A lysine stands at the edge of an otherwise largely hydrophobic, helical site on a membrane lipoprotein from an unclassified Caudoviricetes virus. This protein, possibly represented here by a single domain, is the target of a 112-residue nanobody. The structures and effects on binding described below come from a prediction model, so they are plausible estimates and none has been measured.

Target sequence: MMNKLLILIAALSTPAMAEPVSCDAIGQVAESIMMARQAEQPISKVMALVDGHGMSAVKPLVIEAYKRSSYSTESYQKKAIAEFRNDIELICYEGK

Starting nanobody sequence: EVQLVESGGGLVQAGGSLRLSCVASGITFGSYFMAWYRQPPGNERDWVATILGTLTSYADSVKGRFTVSRDNAKNTLYLQMNSLEPEDTATYYCWDIPNDIWGQGTLVTVSS

A model of the two together, with the target as the first chain:
């Protein structure tokens, strides 16, 4: 798990970006993916979408997001999103 | 309710530029994972560009000419289209991927 996320962070830091990728930038990606999870999008749809949109490098992050529970109330959904983003940013900071 | 509204389409000569906007309203989580698609007359809807947080990706046919960006304060997605070609003529749609919502589209016509 941790090694795959470190590989993802490194891959997102490569030429798809005009400048070095910050941990805040990686956190925004994690937040966006968890929003899909909390909207209860099927994982097969999200995986197909990232493949079809040249975003295959984020698949390990999609997997990690989908290991988390989804919730029916907005407050719990927001908490789950923030917690996931914070966890991914922590891994990013640890790798620096 | 939740909706996306595209604007900025119109008639432009080849070689010209246009900026499309997609304004999102009523969305619970904001629109960090969005795409632009286009449907040329009489054809299927084709992918153009995607933004996922800070990551962007483009179809080969538009790389170097089109730029997708987002203004989080305005909850607005942009598509800057430069060096337009007649083959870029299409109705352009934005898609909010987590919410699975499409806009109504804005027509872009590129004349030679």
């Amino acid at each position: 798990m941790m090694n795959k996320l470190l590989i993802l962070i490194a891959a997102l830091s490569t030429p798809a970006m005009a400048e070095p990728v910050s941990c805040d930038a990686i956190g925004q990606v994690a937040e966006s993916i968890m929003m899909a999870r909390q909207a209860e999008q099927p994982i097969s749809k999200v995986m197909a979408l990232v493949d079809g949109h040249g975003m295959s490098a984020v698949k390990p992050l999609v997997i990690e997001a989908y290991k988390r529970s989804s919730y029916s109330t907005e407050s719990y959904q927001k908490k789950a999103i923030a917690e996931f983003r914070n966890d991914i940013e922590l891994i990013c900071y640890e790798g620096k | 309710e939740v909706q996306l509204v595209e604007s900025g389409g119109g008639l432009v000569q080849a070689g010209g530029s246009l900026r499309l906007s997609c304004v999102a309203s009523g969305i619970t989580f904001g629109s960090y994972f969005m795409a632009w698609y286009r449907q040329p007359p009489g054809n299927e809807r084709d992918w153009v560009a995607t933004i996922l947080g800070t990551l962007t990706s483009y179809a080969d046919s538009v790389k170097g000419r089109f730029t997708v960006s987002r203004d989080n304060a305005k909850n607005t997605l942009y598509l800057q289209m430069n060096s337009l070609e007649p083959e870029d003529t299409a109705t352009y749609y934005c898609w909010d991927i987590p919410n699975d919502i499409w806009g109504q589209g804005t027509l872009v016509t590129v004349s030679s």

Numbering is sequential along each chain and follows no antibody scheme. In the starting complex, the lysine, target K45, forms a salt bridge with D100 in the binder's CDR3. CDR2 lies against target V29, I33 and M55, while framework residues reach target H53 in a loop. Each round alters the best design so far, called the parent, and is compared with it. All changes are to the binder.

Round 1 combines Y32->K in CDR1 with L52->G and L55->G in CDR2. Predicted binding is much weaker. In the parent, L52 rests against target V29, I33, M55 and V58, L55 against target L12, M17 and V29, and Y32 only grazes the surface. The variant has no reliable pose. Removing both leucines plausibly costs hydrophobic burial, although the lysine's effect cannot be separated from theirs.

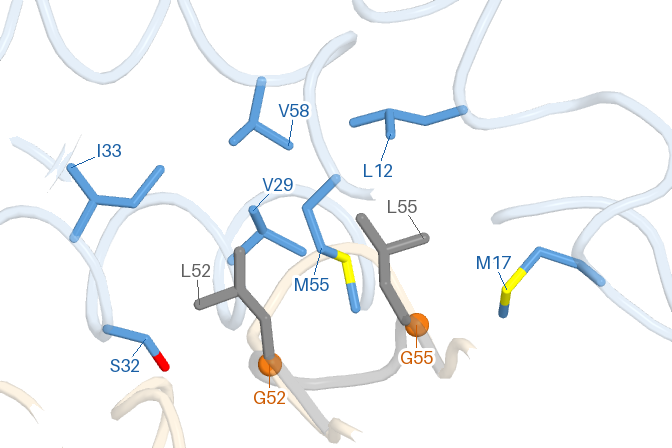
L52->G and L55->G laid onto the parent's pose near target L12, V29, I33 and M55, with old side chains gray, new ones orange and target residues blue. Throughout, dashed lines are the polar contacts of just the one model drawn; the text follows the consensus of the predictions, so the two can differ.

Round 2 makes T54->M, P98->L and D100->L, and predicted affinity is lower. Parent T54 hydrogen-bonds to the backbone of target A25, P98 lies on target M35 and A36, and D100 pairs with target K45. The model cannot place the variant with confidence, but neither methionine nor leucine could reproduce those polar side-chain interactions.

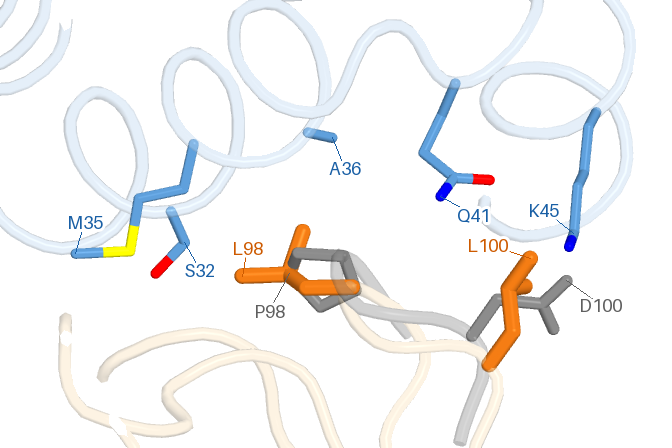
P98->L and D100->L beside target M35, A36, Q41 and K45.

Round 3 tests L52->W alone, which gives weaker predicted binding. The tryptophan keeps the leucine's partners, adds target V50 and hydrogen-bonds to target S32. Elsewhere, binder I97 gains target L49, but binder F29, T54 and W95 lose their packing against target M35, A25 and L49, respectively. The large ring may win its local contacts at the expense of the fit around it.

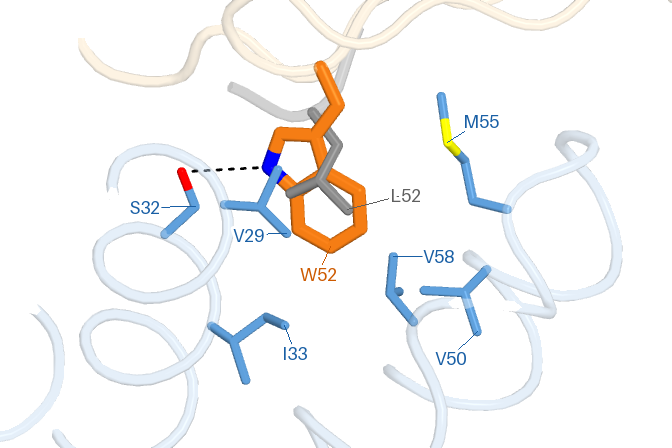
L52->W among target V29, S32, I33, V50, M55 and V58.

With G53->L in round 4, predicted affinity is far lower. The parent's glycine sits just off target Q28, V29 and S32, and no dependable pose emerges for the leucine variant. CDR2 probably passes too close to this helix to accommodate a long, branched side chain.

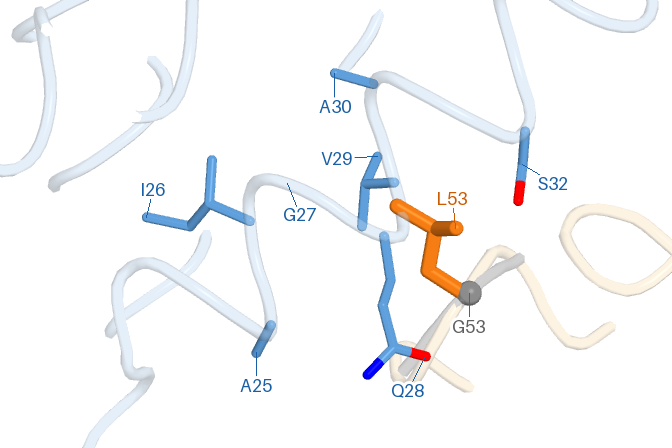
G53->L laid onto the parent's pose, next to target A25, Q28, V29 and S32.

Round 5 pairs S57->G in CDR2 with W95->Y in CDR3. Predicted binding is stronger, and the variant becomes the parent. Where W95 lies against target K45 and L49, the tyrosine hydrogen-bonds to K45, whose amino group suits a hydroxyl partner. G57 gives up the serine's bond to the backbone of target H53. Binder Y37 and T50 also lose contact with that histidine, and binder F29 with target M35, while binder F33 settles onto target S32, V46 and L49. Either change could drive this rearrangement.

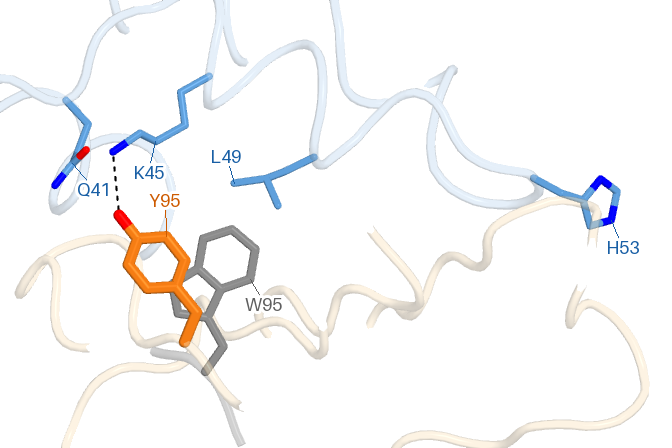
W95->Y with target Q41, K45, L49 and H53.

In round 6, I97->V yields higher predicted affinity and is carried forward. Both residues pack against target L49 and form a backbone hydrogen bond to target Q41. The new contact lies elsewhere, between binder T50 and target L49. Valine keeps the branched hydrophobic character with one carbon fewer, which may let the surfaces sit closer together.

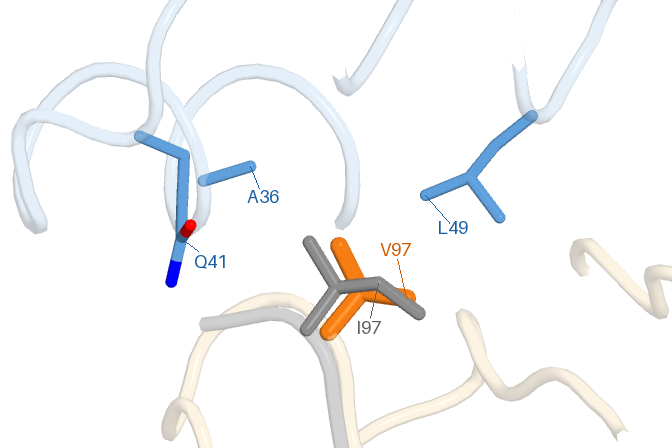
I97->V near target A36, Q41 and L49.

Round 7 introduces F33->L, L52->F and P98->Y, and predicted binding is much weaker. Parent F33 spans target S32, A36, V46, L49 and V50, of which the leucine retains only L49. F52 extends to target V50 and V58, and Y98 adds target A39 and a backbone bond to target Q41. These gains apparently fail to make up for the smaller footprint at position 33, though no change is isolated here.

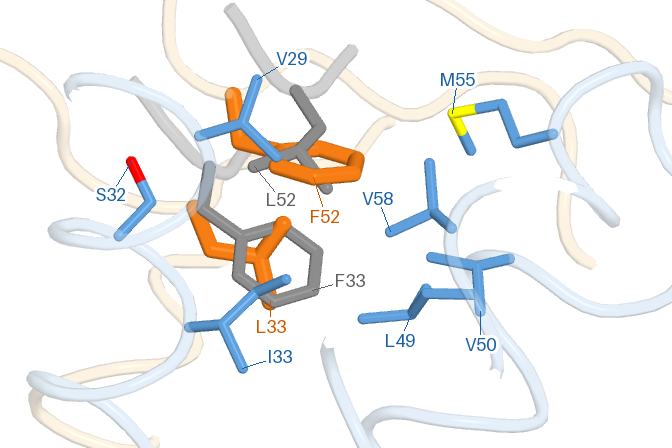
L52->F and F33->L among target V29, S32, I33, L49, V50 and M55.

Round 8 brings F33->D, L52->Q and Y58->Q together. Predicted affinity falls sharply. The variant's placement is uncertain, but in the parent both F33 and L52 cover mostly nonpolar surface, whereas Y58 merely skirts target G52 and H53. Burying a carboxylate and an amide there would probably cost hydration with few hydrogen bonds in return.

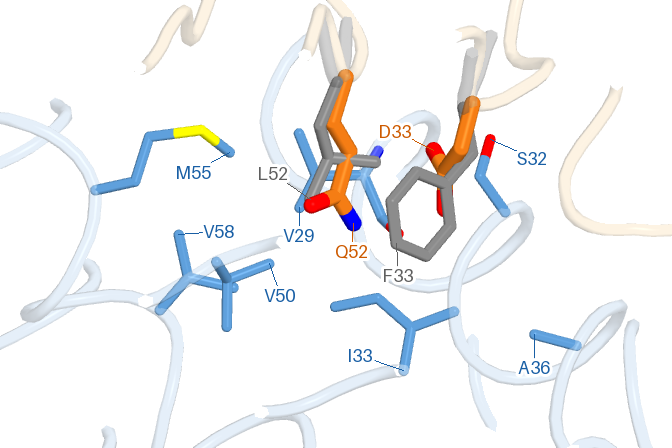
L52->Q and F33->D laid onto the parent's pose, facing target V29, I33, A36, V50 and M55.

Y32->N, in round 9, leaves predicted binding about the same, and the parent is retained. Tyrosine and asparagine alike only brush target Q28 and S32, so the ring seems to contribute little. Binder T50 loses its packing against target L49 without an evident penalty.

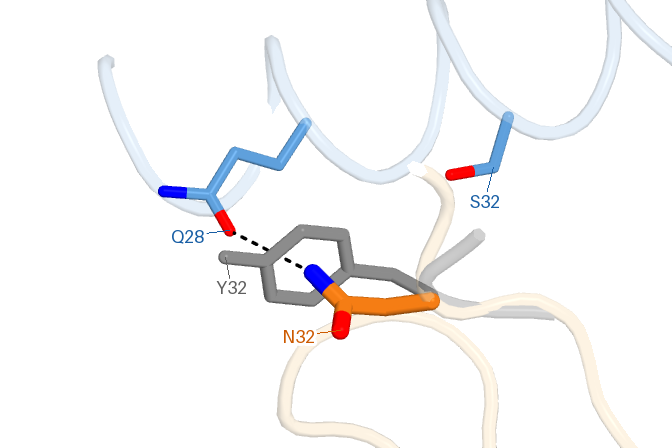
Y32->N beside target Q28 and S32.

For F33->W with G53->D in round 10, predicted affinity is far lower. The tryptophan keeps target S32, V46 and L49 and reaches target I33, but lets go of A36 and V50. The aspartate hovers by target A25, Q28 and V29 without a positive partner. Binder T50 loses its packing on target L49, and binder L52 on target I33. Added bulk, unpaired charge or both could be responsible.

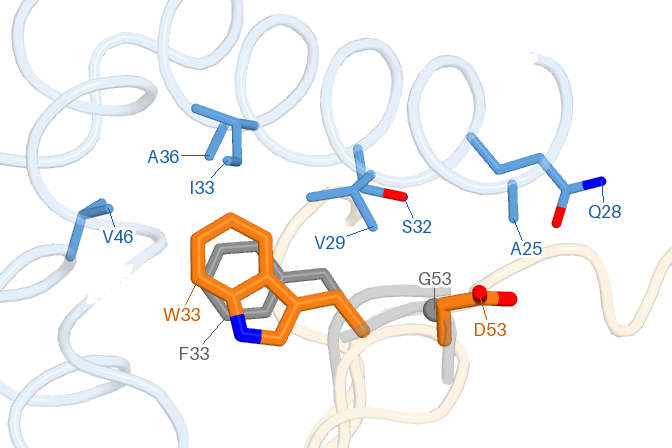
F33->W and G53->D near target Q28, V29, S32, I33, A36 and V46.

Round 11 combines F33->L, L52->Y and G53->L, with much weaker predicted binding. No convincing pose is found, so the new contacts are unknown. G53->L is already damaging alone in round 4, and here the parent's F33 ring and its L52 packing against target V29, I33 and M55 are altered as well.

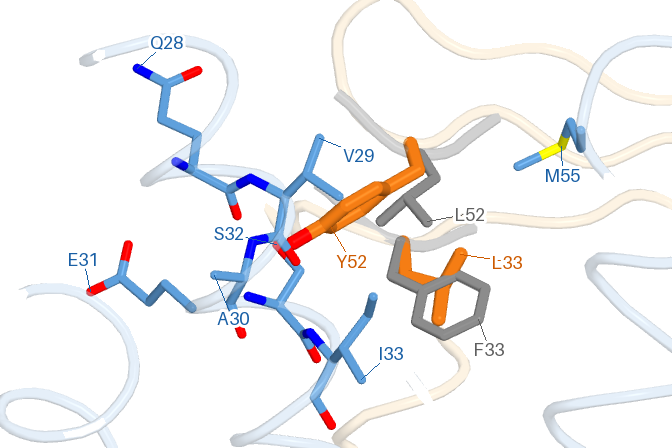
L52->Y and F33->L laid onto the parent's pose, by target V29, S32, I33 and M55.

Round 12 makes the single change F33->V. Predicted affinity is much lower. Of the phenylalanine's broad patch, valine reaches only target L49, and the binder shifts. Binder Y37 and T50 come away from target L49, with W47 and T50 meeting target H53 instead and Y32 meeting target S32. With nothing else altered, this is the clearest evidence that the F33 ring supports the parent's arrangement.

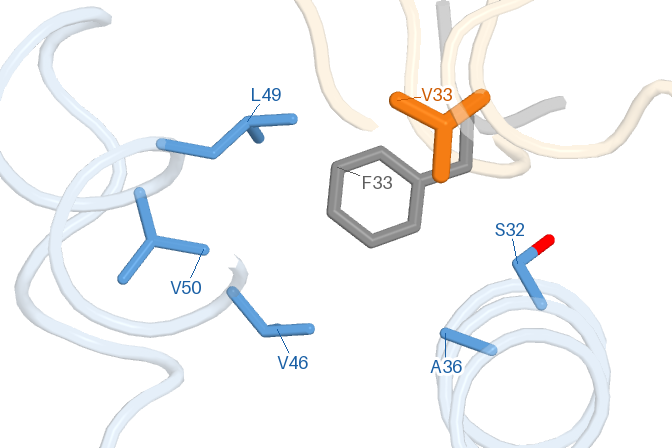
F33->V opposite target S32, A36, V46, L49 and V50.

Round 13 tries A35->I, L52->G and G57->D. Predicted binding is essentially unchanged, so the parent stays. G52 forfeits the leucine's packing, but I35 in CDR1 now presses on target L49 and H53, and D57 touches target G54. The pose shifts, with binder F33 leaving target S32, A36 and V46 for M55, and binder Y32 engaging target Q28 and S32. The new contacts may offset the losses, which suggests that L52 is dispensable when the interface repacks.

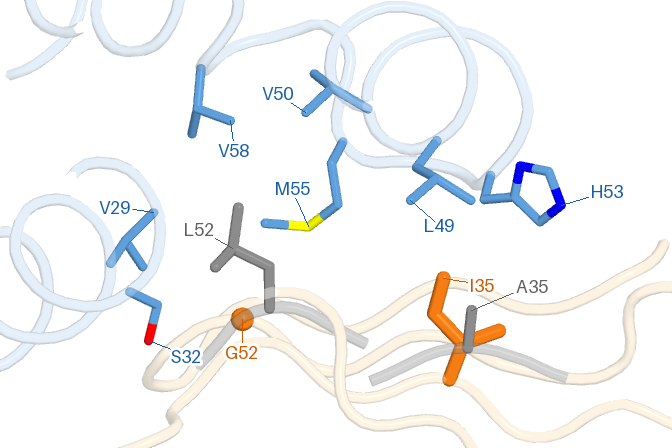
L52->G and A35->I with target V29, L49, V50, H53 and M55.

In round 14, Y95->W and V97->I restore two starting residues, alongside D100->N. Predicted affinity drops steeply. W95 packs against target K45 and L49 but lacks the tyrosine's hydrogen bond, and neutral N100 loses the salt bridge, leaving K45 without either polar partner. I97 no longer bonds to target Q41, and binder Y37 and T50 disengage from target L49. All three changes may contribute.

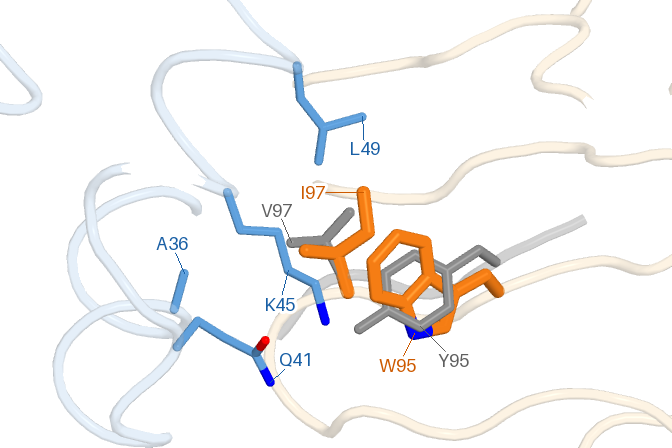
V97->I and Y95->W near target A36, Q41, K45 and L49.

Round 15 applies D100->G by itself, and predicted binding is weaker. The salt bridge to target K45 disappears, leaving the glycine in marginal contact with target Q41, and binder F33 slips off target A36. The charge pair therefore appears to be useful, although added loop flexibility could also matter.

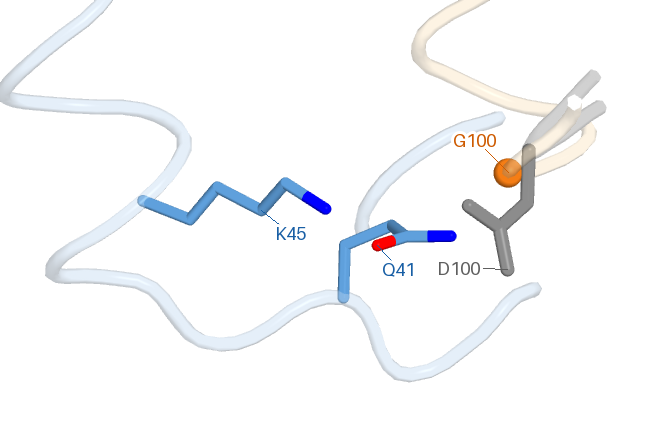
D100->G beside target Q41 and K45.

T56->D, Y95->Q and P98->N make up round 16, for which predicted affinity is far lower. Position 56 remains peripheral. Q95 scarcely reaches target K45, so being polar does not seem enough to replace tyrosine. N98 keeps the proline's contact with target M35 and adds a hydrogen bond to the backbone of target S32. However, binder F33 loses target S32, and binder Y37 and T50 lose their packing and backbone bond, respectively, at target L49. The cause cannot be narrowed to one change.

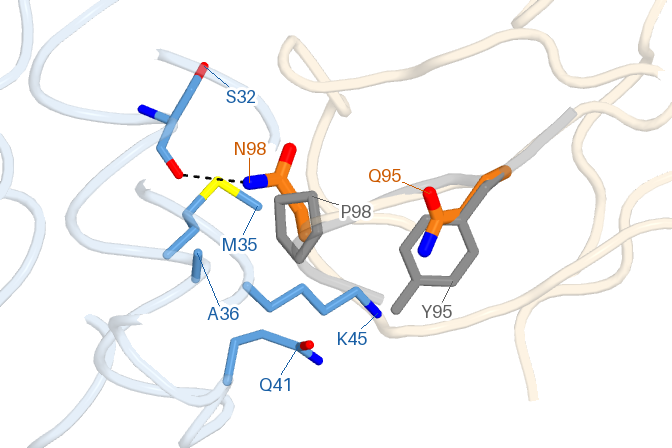
P98->N and Y95->Q among target S32, M35, A36, Q41 and K45.

Round 17 combines Y32->N, G53->A and T54->G. Predicted binding is stronger, and this variant is the new parent. The alanine packs against target Q28 and V29, whereas glycine barely reaches V29. N32 stays peripheral, and position 54 has no persistent contact before or after. Binder Y58 gains a backbone-to-backbone hydrogen bond with target H53, and binder P98 gains target A36. Since Y32->N is neutral in round 9, the benefit probably comes from CDR2, where a methyl group may fill a small gap and glycine may ease the turn.

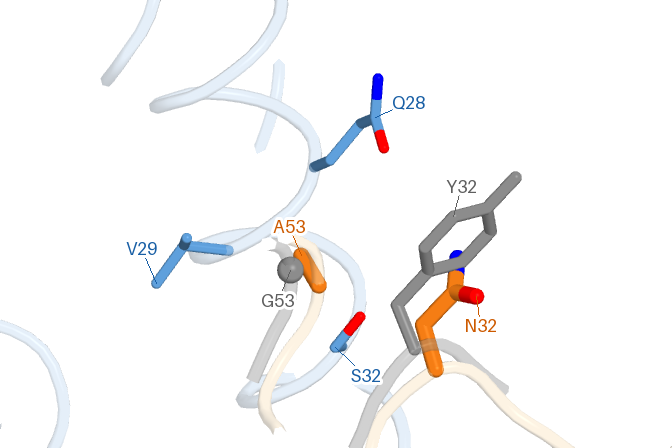
G53->A and Y32->N against target Q28, V29 and S32.

With A53->H, T56->I and P98->M in round 18, predicted affinity is much lower. The histidine still meets target Q28 and V29, and I56 is only loosely engaged, but the binder adopts a different pose, with M98 on target L49 instead of the proline's M35 and A36. Crowding at position 53 would agree with the leucine and aspartate variants, though losing proline's rigidity may also count.

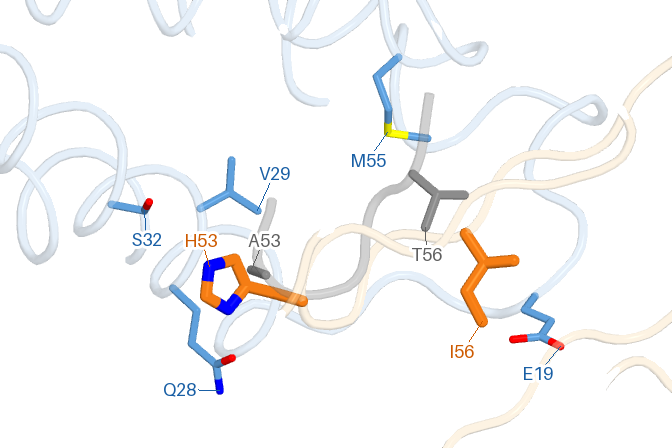
A53->H and T56->I near target E19, Q28, V29, S32 and M55.

Round 19 tests Y58->N. Predicted affinity stays about level, and the parent is kept. The backbone hydrogen bond to target H53 gives way to glancing contact with target G52 and H53, suggesting that neither this bond nor the ring contributes much.

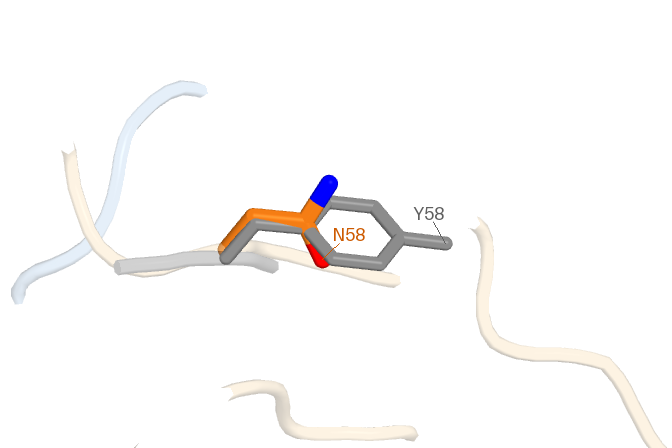
Y58->N, with no target residue close enough to be drawn.

The best design overall is that of round 17, carrying Y32->N, G53->A, T54->G, S57->G, W95->Y and I97->V. Its predicted binding is far stronger than that of the starting nanobody, and its interface is modelled with confidence.

Final nanobody sequence: EVQLVESGGGLVQAGGSLRLSCVASGITFGSNFMAWYRQPPGNERDWVATILAGLTGYADSVKGRFTVSRDNAKNTLYLQMNSLEPEDTATYYCYDVPNDIWGQGTLVTVSS

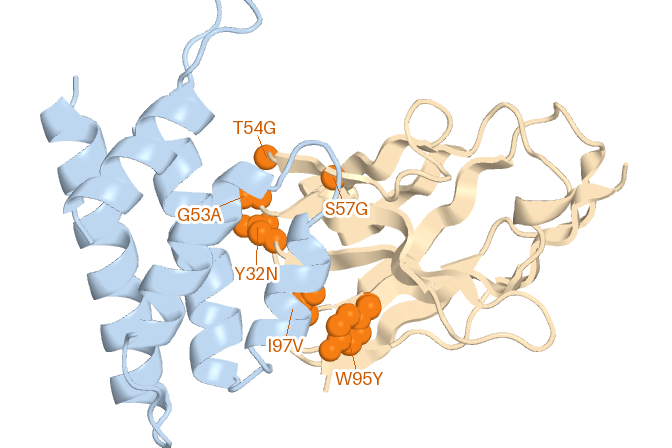
The whole final complex, with the target pale blue, the binder pale orange and side chains that differ from the start shown as orange spheres.

For this target, the predictions favor closely fitted hydrophobic packing with polar partners for the lysine at its edge. Binder position 33 is best served by phenylalanine, lying across target S32, A36, V46 and L49. Binder Y37, W47 and a compact V97 also pack around target L49, and binder T50 bonds to its backbone. Target K45 is well matched by a tyrosine hydroxyl at binder position 95 and a carboxylate at 100. In CDR2, leucines at 52 and 55 cover the patch around target V29, although repacking can make up for the one at 52, and position 53 suits a residue as small as alanine. Binder P98 covers target M35 and A36, and every variant replacing it has lower predicted affinity, always with other changes present. Binder positions 32 and 58 tolerate asparagine.

The predictions argue against shrinking F33, placing a large side chain at 53 or tryptophan at 52, and removing the charge at 100. Polar residues facing the hydrophobic patches also fare poorly, though they are tried only in combination. Extra contacts at one position are not enough if the surrounding fit is disturbed.